# Antibody substitutions against a putative Ltp-like lipoprotein

The target is a putative host cell surface-exposed lipoprotein from Actinomycetes, an Ltp-like HTH region domain-containing protein.

Target sequence: MKAAVEAEAKEKAEAEEKLAAEAEAKEELESGTTSQQNARRLAENYLEYSAFPRKSLISQLKYEGFSVKDATWALDHMSVDRNAQAAASAKNYLEYTAFSQKSLTEQLIYEGFTPKQATYGVSKTGL

Starting Fv, with heavy (HC) and light (LC) chains each numbered sequentially: VH: EVQLLESGGGLVQPGGSLRLSCAASGLDDVKYYDTWVRQAPGKGLEWVSGITDFSGITYYADSVKGRFTISRDNSKNTLYLQMNSLRAEDTAVYYCAKRNAFLGYIDYWGQGTLVTVSS VL: DIQMTQSPSSLSASVGDRVTITCRSSQGKKNYVAWYQQKPEKAPQSLIYATRLLVSGVPSRFSGSGSGTDFTLTISNLQPEDFATYYCQQSTLFFSTFGGGTKVEIK

Backbone model:
């Protein structure tokens, strides 16, 4: 009885320590290097200004000298509603010219939205 | 490494027409809109017209709308500006430029071509 | 239409000076401003994009700042090659607008 109680307590303590270590590792990964944090901050700034698809935003960060690894990390560690961005972009195009549902979807895919995101964005326009 | 080379400028009488060309070479992964910017002698920069890369949406400054037409031949990687009904106030150096599609800044400028509209 | 009001239209300065040029946008929404340098009889050259970011190869004595409607270009430790005309620029999705320009002259 005494040995079984001690074994169970040790097992719980080891499980709690493992969970704490995993939480710290996740927090460290989410903090990122200085370069990764700078890439994320810049990407967040761009998204405040413009609807900016993931693919094109990675290309912009690479053009500015960030590595593919750091740019990818930055976009993976952001909370971004890509569907809302696709919808905003689709609405902006329709303010200036007519599109079919197909051609507007193709335009958004060209810009770097995924087909799912582009389809969603166009569905919000009433076309 | 993107290079832009304008041509087609010259002297023309009021009411006349000219067609400007801009040959582009060297590209990167960044998306651009093609644009024309002009500068009258002793004056500042004035945006004239632009065209989107994929869908070919065209847009114009009010001062040239209805008289100028921007177009693009993708097989030649060449941008055009057809200028009709020219006026003395259209006299300027015309630059073609590559404008970042998402951030709106001009990344590349051509050398410019002079259009003089005079009797 | 967006209007960009740039000031001053000209200024005189000496080598080593710190100069500040301002632009005000008529649009009160989110804005990015770019800055260009132009020397006589040359095409403009890009200096700053997205309000604060230096174009590759531009000296660090150039800096940009601002938000909302008010934007500045600052040149610290002015050099002989910095005597030129400077333009701000803003764009919407399709349209672009330049400021009227600021000529920086040697005193």
């Amino acid at each position: 009885m005494k040995a079984a109680v001690e074994a169970e307590a040790k097992e719980k303590a080891e499980a709690e320590e493992k969970l704490a270590a995993e939480a710290e590792a996740k927090e460290e990964l989410e903090s990122g290097t200085t370069s990764q944090q700078n890439a994320r901050r810049l990407a967040e700034n761009y998204l405040e200004y413009s609807a900016f698809p993931r693919k094109s935003l990675i290309s912009q960060l690479k053009y500015e000298g960030f590595s593919v690894k750091d740019a990818t990390w930055a976009l993976d560690h952001m909370s971004v509603d890509r569907n809302a961005q696709a919808a905003a972009s689709a609405k902006n195009y329709l303010e200036y010219t007519a599109f079919s549902q197909k051609s507007l979807t193709e335009q958004l895919i060209y810009e770097g939205f995924t087909p799912k995101q582009a389809t969603y964005g166009v569905s919000k326009t009433g076309l | 490494e993107v290079q832009l080379l304008e041509s087609g400028g010259g002297l023309v009488q009021p009411g006349g027409s000219l067609r400007l060309s801009c040959a582009a070479s060297g590209l990167d992964d960044v998306k651009y809109y093609d644009t024309w910017v002009r500068q009258a002698p002793g004056k500042g920069l004035e945006w004239v017209s632009g065209i989107t890369d994929f869908s070919g949406i065209t847009y114009y400054a009010d001062s040239v709308k209805g008289r100028f037409t921007i177009s693009r031949d993708n097989s030649k990687n060449t941008l055009y500006l057809q200028m009709n009904s020219l006026r003395a106030e259209d006299t300027a150096v015309y630059y073609c430029a590559k404008r970042n599609a998402f951030l709106g800044y001009i990344d590349y400028w051509g050398q410019g071509t002079l259009v003089t509209v005079s009797s | 239409d967006i209007q960009m009001t740039q000031s001053p239209s000209s200024l005189s300065a000496s080598v080593g000076d710190r100069v500040t040029i301002t632009c005000r946008s008529s649009q009160g929404k989110k804005n990015y401003v770019a800055w260009y340098q132009q020397k006589p009889e040359k095409a403009p050259q890009s200096l700053i994009y997205a309000t604060r970011l230096l174009v590759s190869g531009v000296p660090s004595r150039f800096s940009g700042s601002g938000s909302g409607t008010d934007f500045t270009l600052t040149i610290s430790n002015l050099q002989p090659e910095d005597f030129a005309t400077y333009y701000c620029q803003q764009s919407t999705l399709f349209f672009s607008t330049f400021g009227g320009g600021t000529k920086v002259e040697i005193k």

All structures and outcomes are computed rather than measured, with each effect coming from a comparison of predicted interfaces.

1. HC A101L, in CDR-H3, is predicted to bind far worse. The alanine has no steady target contact, and the leucine variant yields no reliable model of the complex. The extra bulk may be hard to accommodate in this version of the loop, but no contacts are available to confirm it. The starting sequence remains the working design.

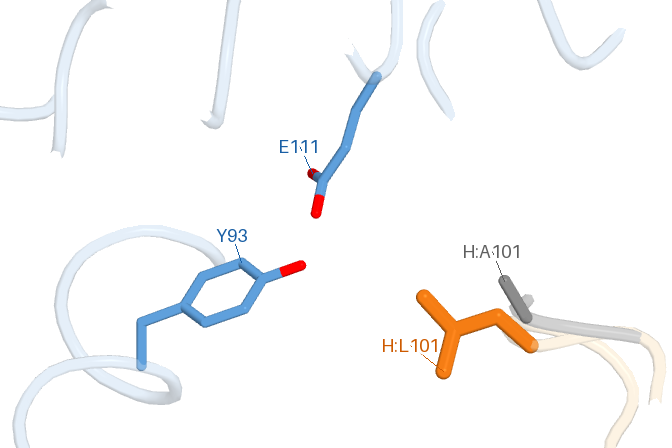
HC A101L overlaid on the earlier pose near target Y93 and E111, with the old side chain gray, the new one orange and target residues blue. Throughout, dashed lines are the polar contacts of just the one model drawn; some don't hold up in repeat predictions, and the text doesn't count them.

2. HC V30R, HC N100R and LC Y49I together bring a large predicted loss and are dropped. Originally, HC V30 rests against target Y63, HC N100 hydrogen-bonds to target Q60, and framework residue LC Y49 both packs against and hydrogen-bonds to target E64. The variant cannot be placed with confidence, and no single substitution can be blamed.

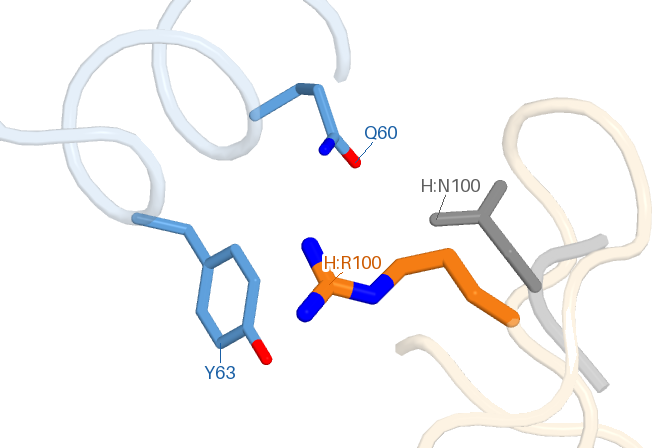
HC N100R overlaid on the earlier pose, with target Q60 and Y63.

3. LC Y49E is predicted to be severely damaging and is discarded. It replaces the tyrosine's ring and hydroxyl with a carboxylate beside target E64, which is itself acidic. Charge repulsion is a plausible cause, although the binding geometry is too uncertain to show it.

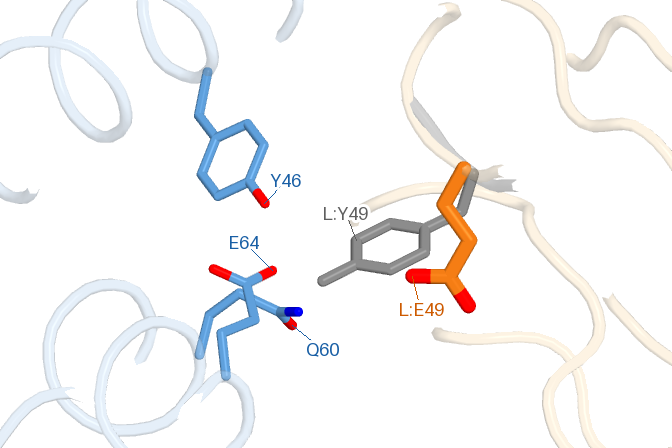
LC Y49E overlaid on the earlier pose, with target Y46, Q60 and E64.

4. The combination of HC Y32T, HC S55T and LC F94S ranks far worse and is not kept. HC Y32 has no persistent contact, HC S55 hydrogen-bonds to target Q107 through backbone and side chain, and LC F94 lies against target Y93 and Y96. Serine cannot supply that aromatic surface, but with no dependable structure the effects cannot be separated.

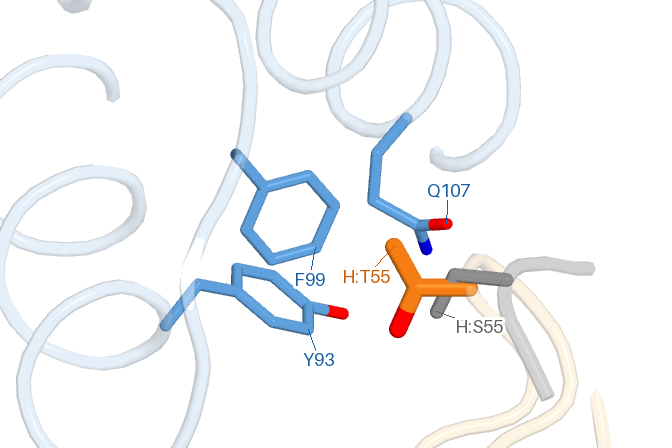
HC S55T overlaid on the earlier pose, with target Y93, F99 and Q107.

5. LC R52K, in CDR-L2, is predicted to bind better and enters the working design. Both side chains are positive, and neither touches the target steadily. Elsewhere, hydrogen bonds disappear between LC K30 and the target E48 backbone and between the LC S91 backbone and target Y49. The contacts do not explain the gain.

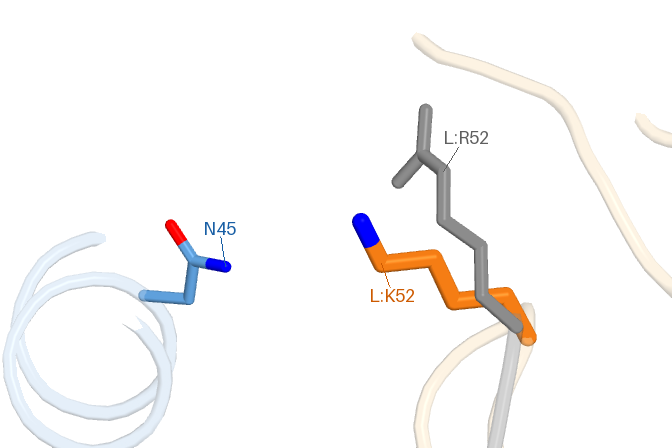
LC R52K, with target N45.

6. With HC K31S, LC K30G and LC L53V, predicted affinity decreases, and the working design stands. HC position 31 gives up packing on target Y110 and only grazes target S56. Glycine removes the packing and salt bridge between LC K30 and target E48, while LC V53 still reaches target L42 but no longer Y46. Each shorter residue sacrifices contact, so any of them could contribute.

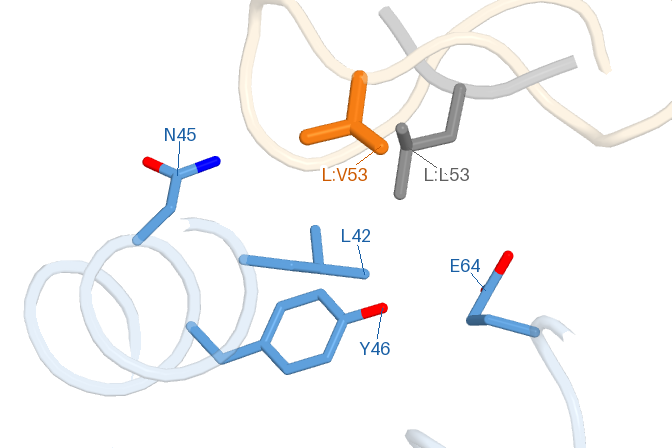
LC L53V, with target L42, N45, Y46 and E64.

7. HC G104Y gives a predicted gain and is carried forward. Where the CDR-H3 glycine has no steady contact, tyrosine packs against target Y49 and hydrogen-bonds to target N92. A ring tipped with a hydroxyl seems well suited to these aromatic and polar neighbors. HC V30 also gains contact with target Q60 and LC F94 with target T97, although LC Y49 loses its hydrogen bond to target E64.

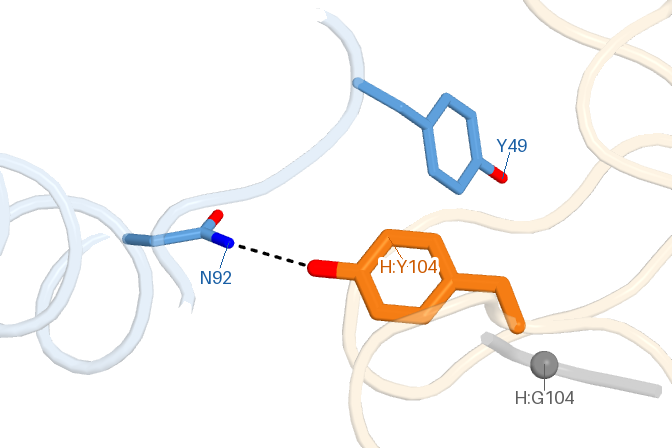
HC G104Y, with target Y49 and N92.

8. HC F102L is predicted to bind much worse and is set aside. The CDR-H3 phenylalanine packs against target F52, P53, S56 and E111. Leucine keeps the backbone hydrogen bond to target S50 but packs only against F52. LC F95 also parts from target Y96, though the bond from LC Y49 to target E64 returns. The site appears to need a broad, flat ring, for which aliphatic hydrophobicity is a poor substitute.

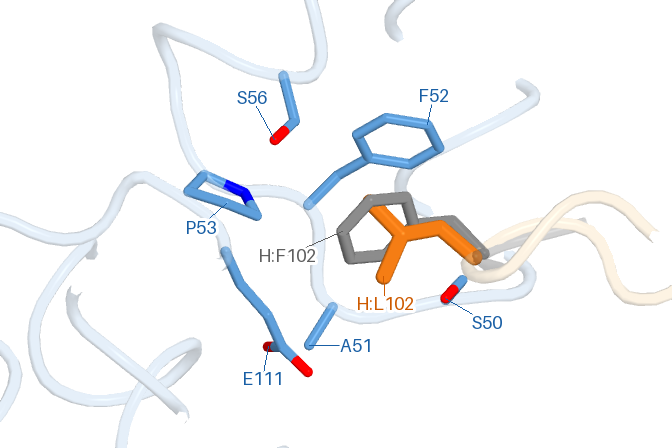
HC F102L, with target S50, A51, F52, P53, S56 and E111.

9. LC A50W, in CDR-L2, produces a large predicted loss and is not adopted. Alanine touches target Y49, whereas tryptophan also reaches target Y46 and S50. Meanwhile, LC L53 loses target Y46, and HC D107 loses its hydrogen bond to target Y63. The bulky indole probably wins its contacts by disturbing the surrounding fit.

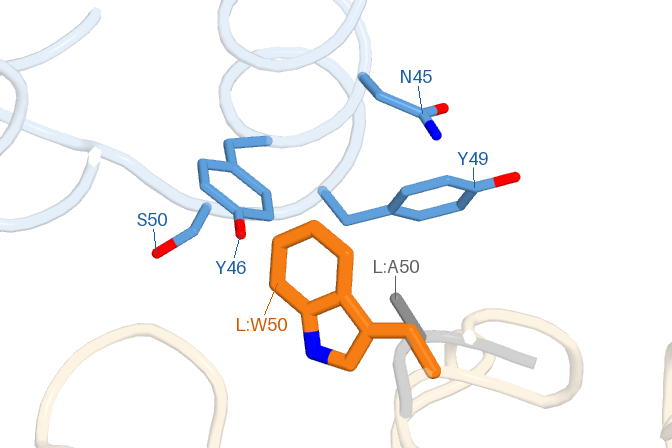
LC A50W, with target N45, Y46, Y49 and S50.

10. HC D53E, in CDR-H2, is predicted to be tolerated, with no clear gain, so the working design is unchanged. Both acids hydrogen-bond to target Y110 and pack against it, suggesting that either length can present a carboxylate to the tyrosine. HC K31 loses contact with target E111 at no evident cost.

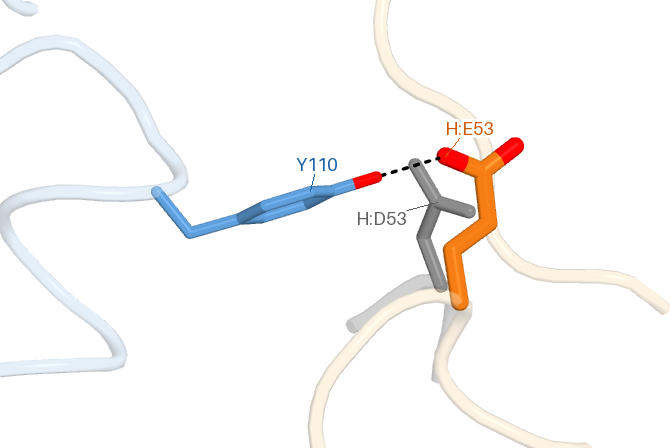
HC D53E, with target Y110.

11. HC Y33F, HC I57S and LC L53I together rank about the same and are not retained. Phenylalanine lacks the hydroxyl that bonds HC Y33 to target Y93. HC I57 packs on target T97 and F99, whereas serine merely brushes T97. LC I53 keeps target Y46 and exchanges N45 for L42. Elsewhere, some packing is lost and LC Y49 regains its bond to target E64. The lost contacts may be dispensable, or the effects may cancel.

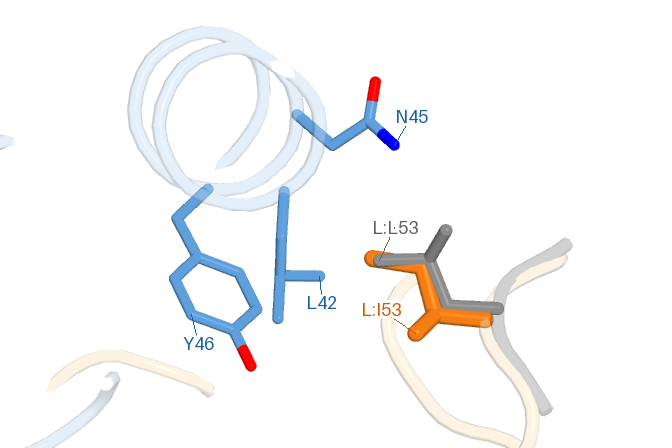
LC L53I, with target L42, N45 and Y46.

12. HC S55N, in CDR-H2, leaves predicted affinity essentially unchanged and is not kept. Asparagine hydrogen-bonds to target Q107 as serine does, so either small polar group seems adequate. Salt bridges appear from LC K29 to target E95 and from LC K52 to target E48, without a net benefit.

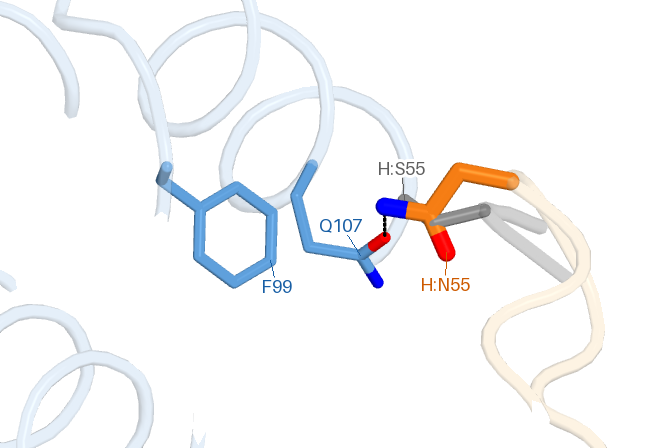
HC S55N, with target F99 and Q107.

13. LC Y49K is predicted to be neutral, and tyrosine stays. In the working design, the tyrosine packs against and hydrogen-bonds to target Y46. Lysine does both and adds a salt bridge to target E64, while HC V30 loses target Q60 and HC K31 loses target E111. Set beside the glutamate of variant 3, this suggests that charge matters more here than aromaticity, though the backgrounds differ.

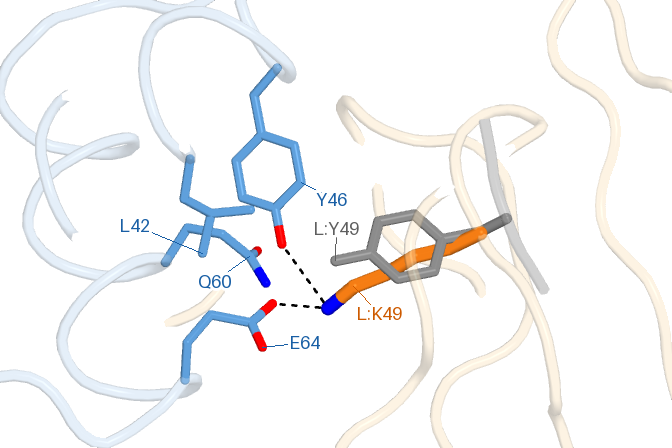
LC Y49K, with target L42, Y46, Q60 and E64.

14. HC K31I, HC D53E and HC A101L are jointly predicted to be advantageous, and all enter the working design. HC I31 preserves packing on target Y110 and E111 without a charge, HC E53 keeps its hold on Y110, and HC L101 adds packing on E111. HC Y59 and LC Y32 gain hydrogen bonds to the backbones of target Y96 and S50, respectively, while HC Y33 loses its bond to target Y93. More nonpolar surface around target Y110 and E111 may help, but the credit cannot be divided. HC D53E alone is neutral, and HC A101L alone is severely damaging in the starting sequence, so the leucine's effect apparently depends on the other substitutions present.

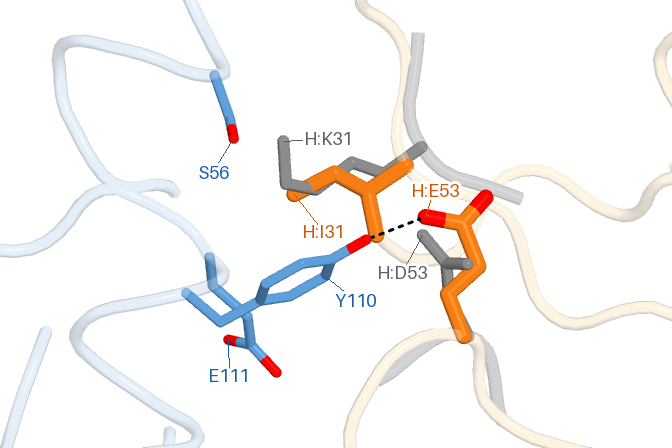
HC K31I and HC D53E, with target S56, Y110 and E111.

15. LC L93V, in CDR-L3, ranks level with the working design and is not taken up. The shorter valine still packs against target Y93 and Y96 but no longer reaches N92. Around target Y49 and S50, LC Y32 loses contacts, while HC L103 and HC Y104 gain contact with Y49. Keeping a hydrophobic group against target Y93 and Y96 may be enough.

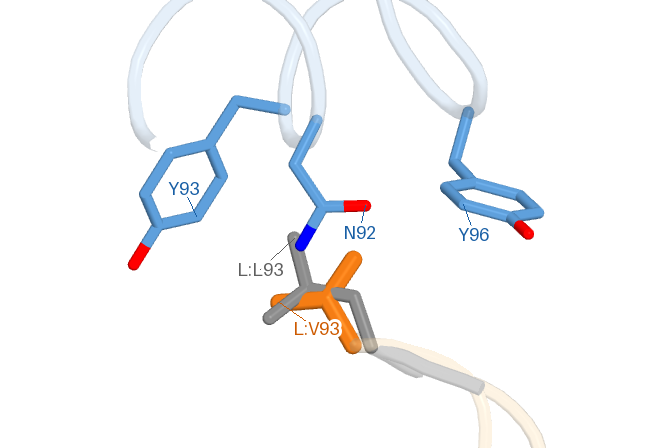
LC L93V, with target N92, Y93 and Y96.

16. LC A50I is predicted to bind about equally well, so alanine remains. Isoleucine keeps the packing on target Y49, but the backbone hydrogen bond to that residue is lost, as are the contacts of LC Y32 with target S50. The position seems to have room for moderate bulk, though not for the tryptophan of variant 9.

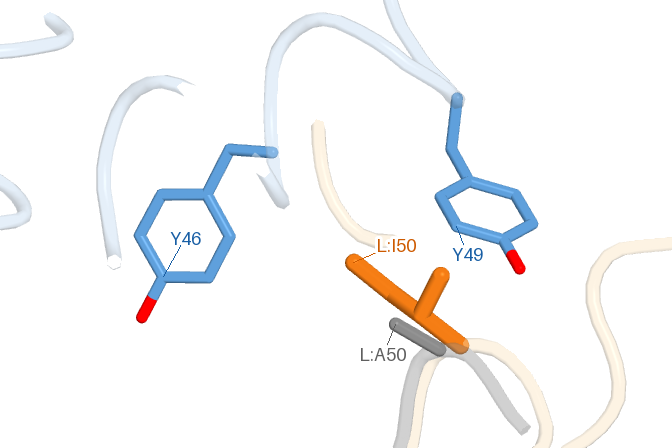
LC A50I, with target Y46 and Y49.

17. HC Y32N, in CDR-H1, brings neither a predicted gain nor a loss and is left out. Tyrosine only skims target Y63, and asparagine has no steady contact. HC D28 and HC V30 pick up packing on target Y63 and Q60, respectively, while LC Y32 loses target S50 and LC Y49 its bond to target E64. The ring appears to contribute little here.

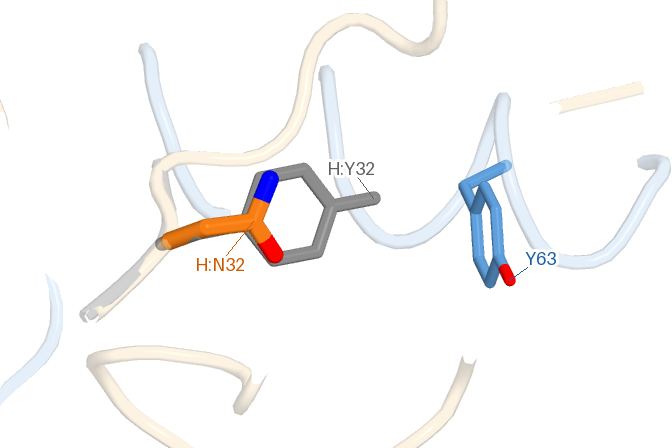
HC Y32N, with target Y63.

The best design is variant 14, carrying HC K31I, HC D53E, HC A101L, HC G104Y and LC R52K. It is predicted to bind far better than the starting Fv, with a confidently modelled interface.

Final sequence: VH: EVQLLESGGGLVQPGGSLRLSCAASGLDDVIYYDTWVRQAPGKGLEWVSGITEFSGITYYADSVKGRFTISRDNSKNTLYLQMNSLRAEDTAVYYCAKRNLFLYYIDYWGQGTLVTVSS VL: DIQMTQSPSSLSASVGDRVTITCRSSQGKKNYVAWYQQKPEKAPQSLIYATKLLVSGVPSRFSGSGSGTDFTLTISNLQPEDFATYYCQQSTLFFSTFGGGTKVEIK

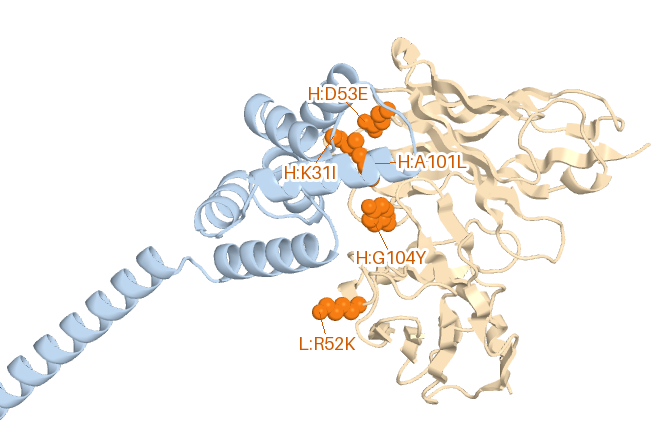
The final complex, with the target pale blue, the binder pale orange and side chains that differ from the start as orange spheres.

The predictions favor a binder centered on CDR-H3. HC 102 needs an aromatic ring against target F52, P53, S56 and E111, and tyrosine at HC 104 is favored for reaching target N92. Around these, the modelled interface uses HC L103 on target Y46, F52 and Q60, with hydrogen bonds from HC N100 to target Q60 and from HC D107 and HC Y108 to target Y63, although these residues are not tested singly.

Near target Y110 and E111, the favored combination is aliphatic side chains at HC 31 and HC 101 with an acid at HC 53. HC F54 packs beside them, and a small polar residue at HC 55 bonds to target Q107. On the LC, the predictions favor keeping hydrophobic residues at 93 to 95 against target Y93 and Y96, leucine or isoleucine at 53 against target Y46, and tyrosine or lysine at 49 near target E64. Lysine is preferred to arginine at LC 52, for no evident structural reason.

The predictions argue against leucine at HC 102, glutamate at LC 49, tryptophan at LC 50, leucine at HC 101 as a lone change to the starting sequence, and shortening HC K31, LC K30 and LC L53 together.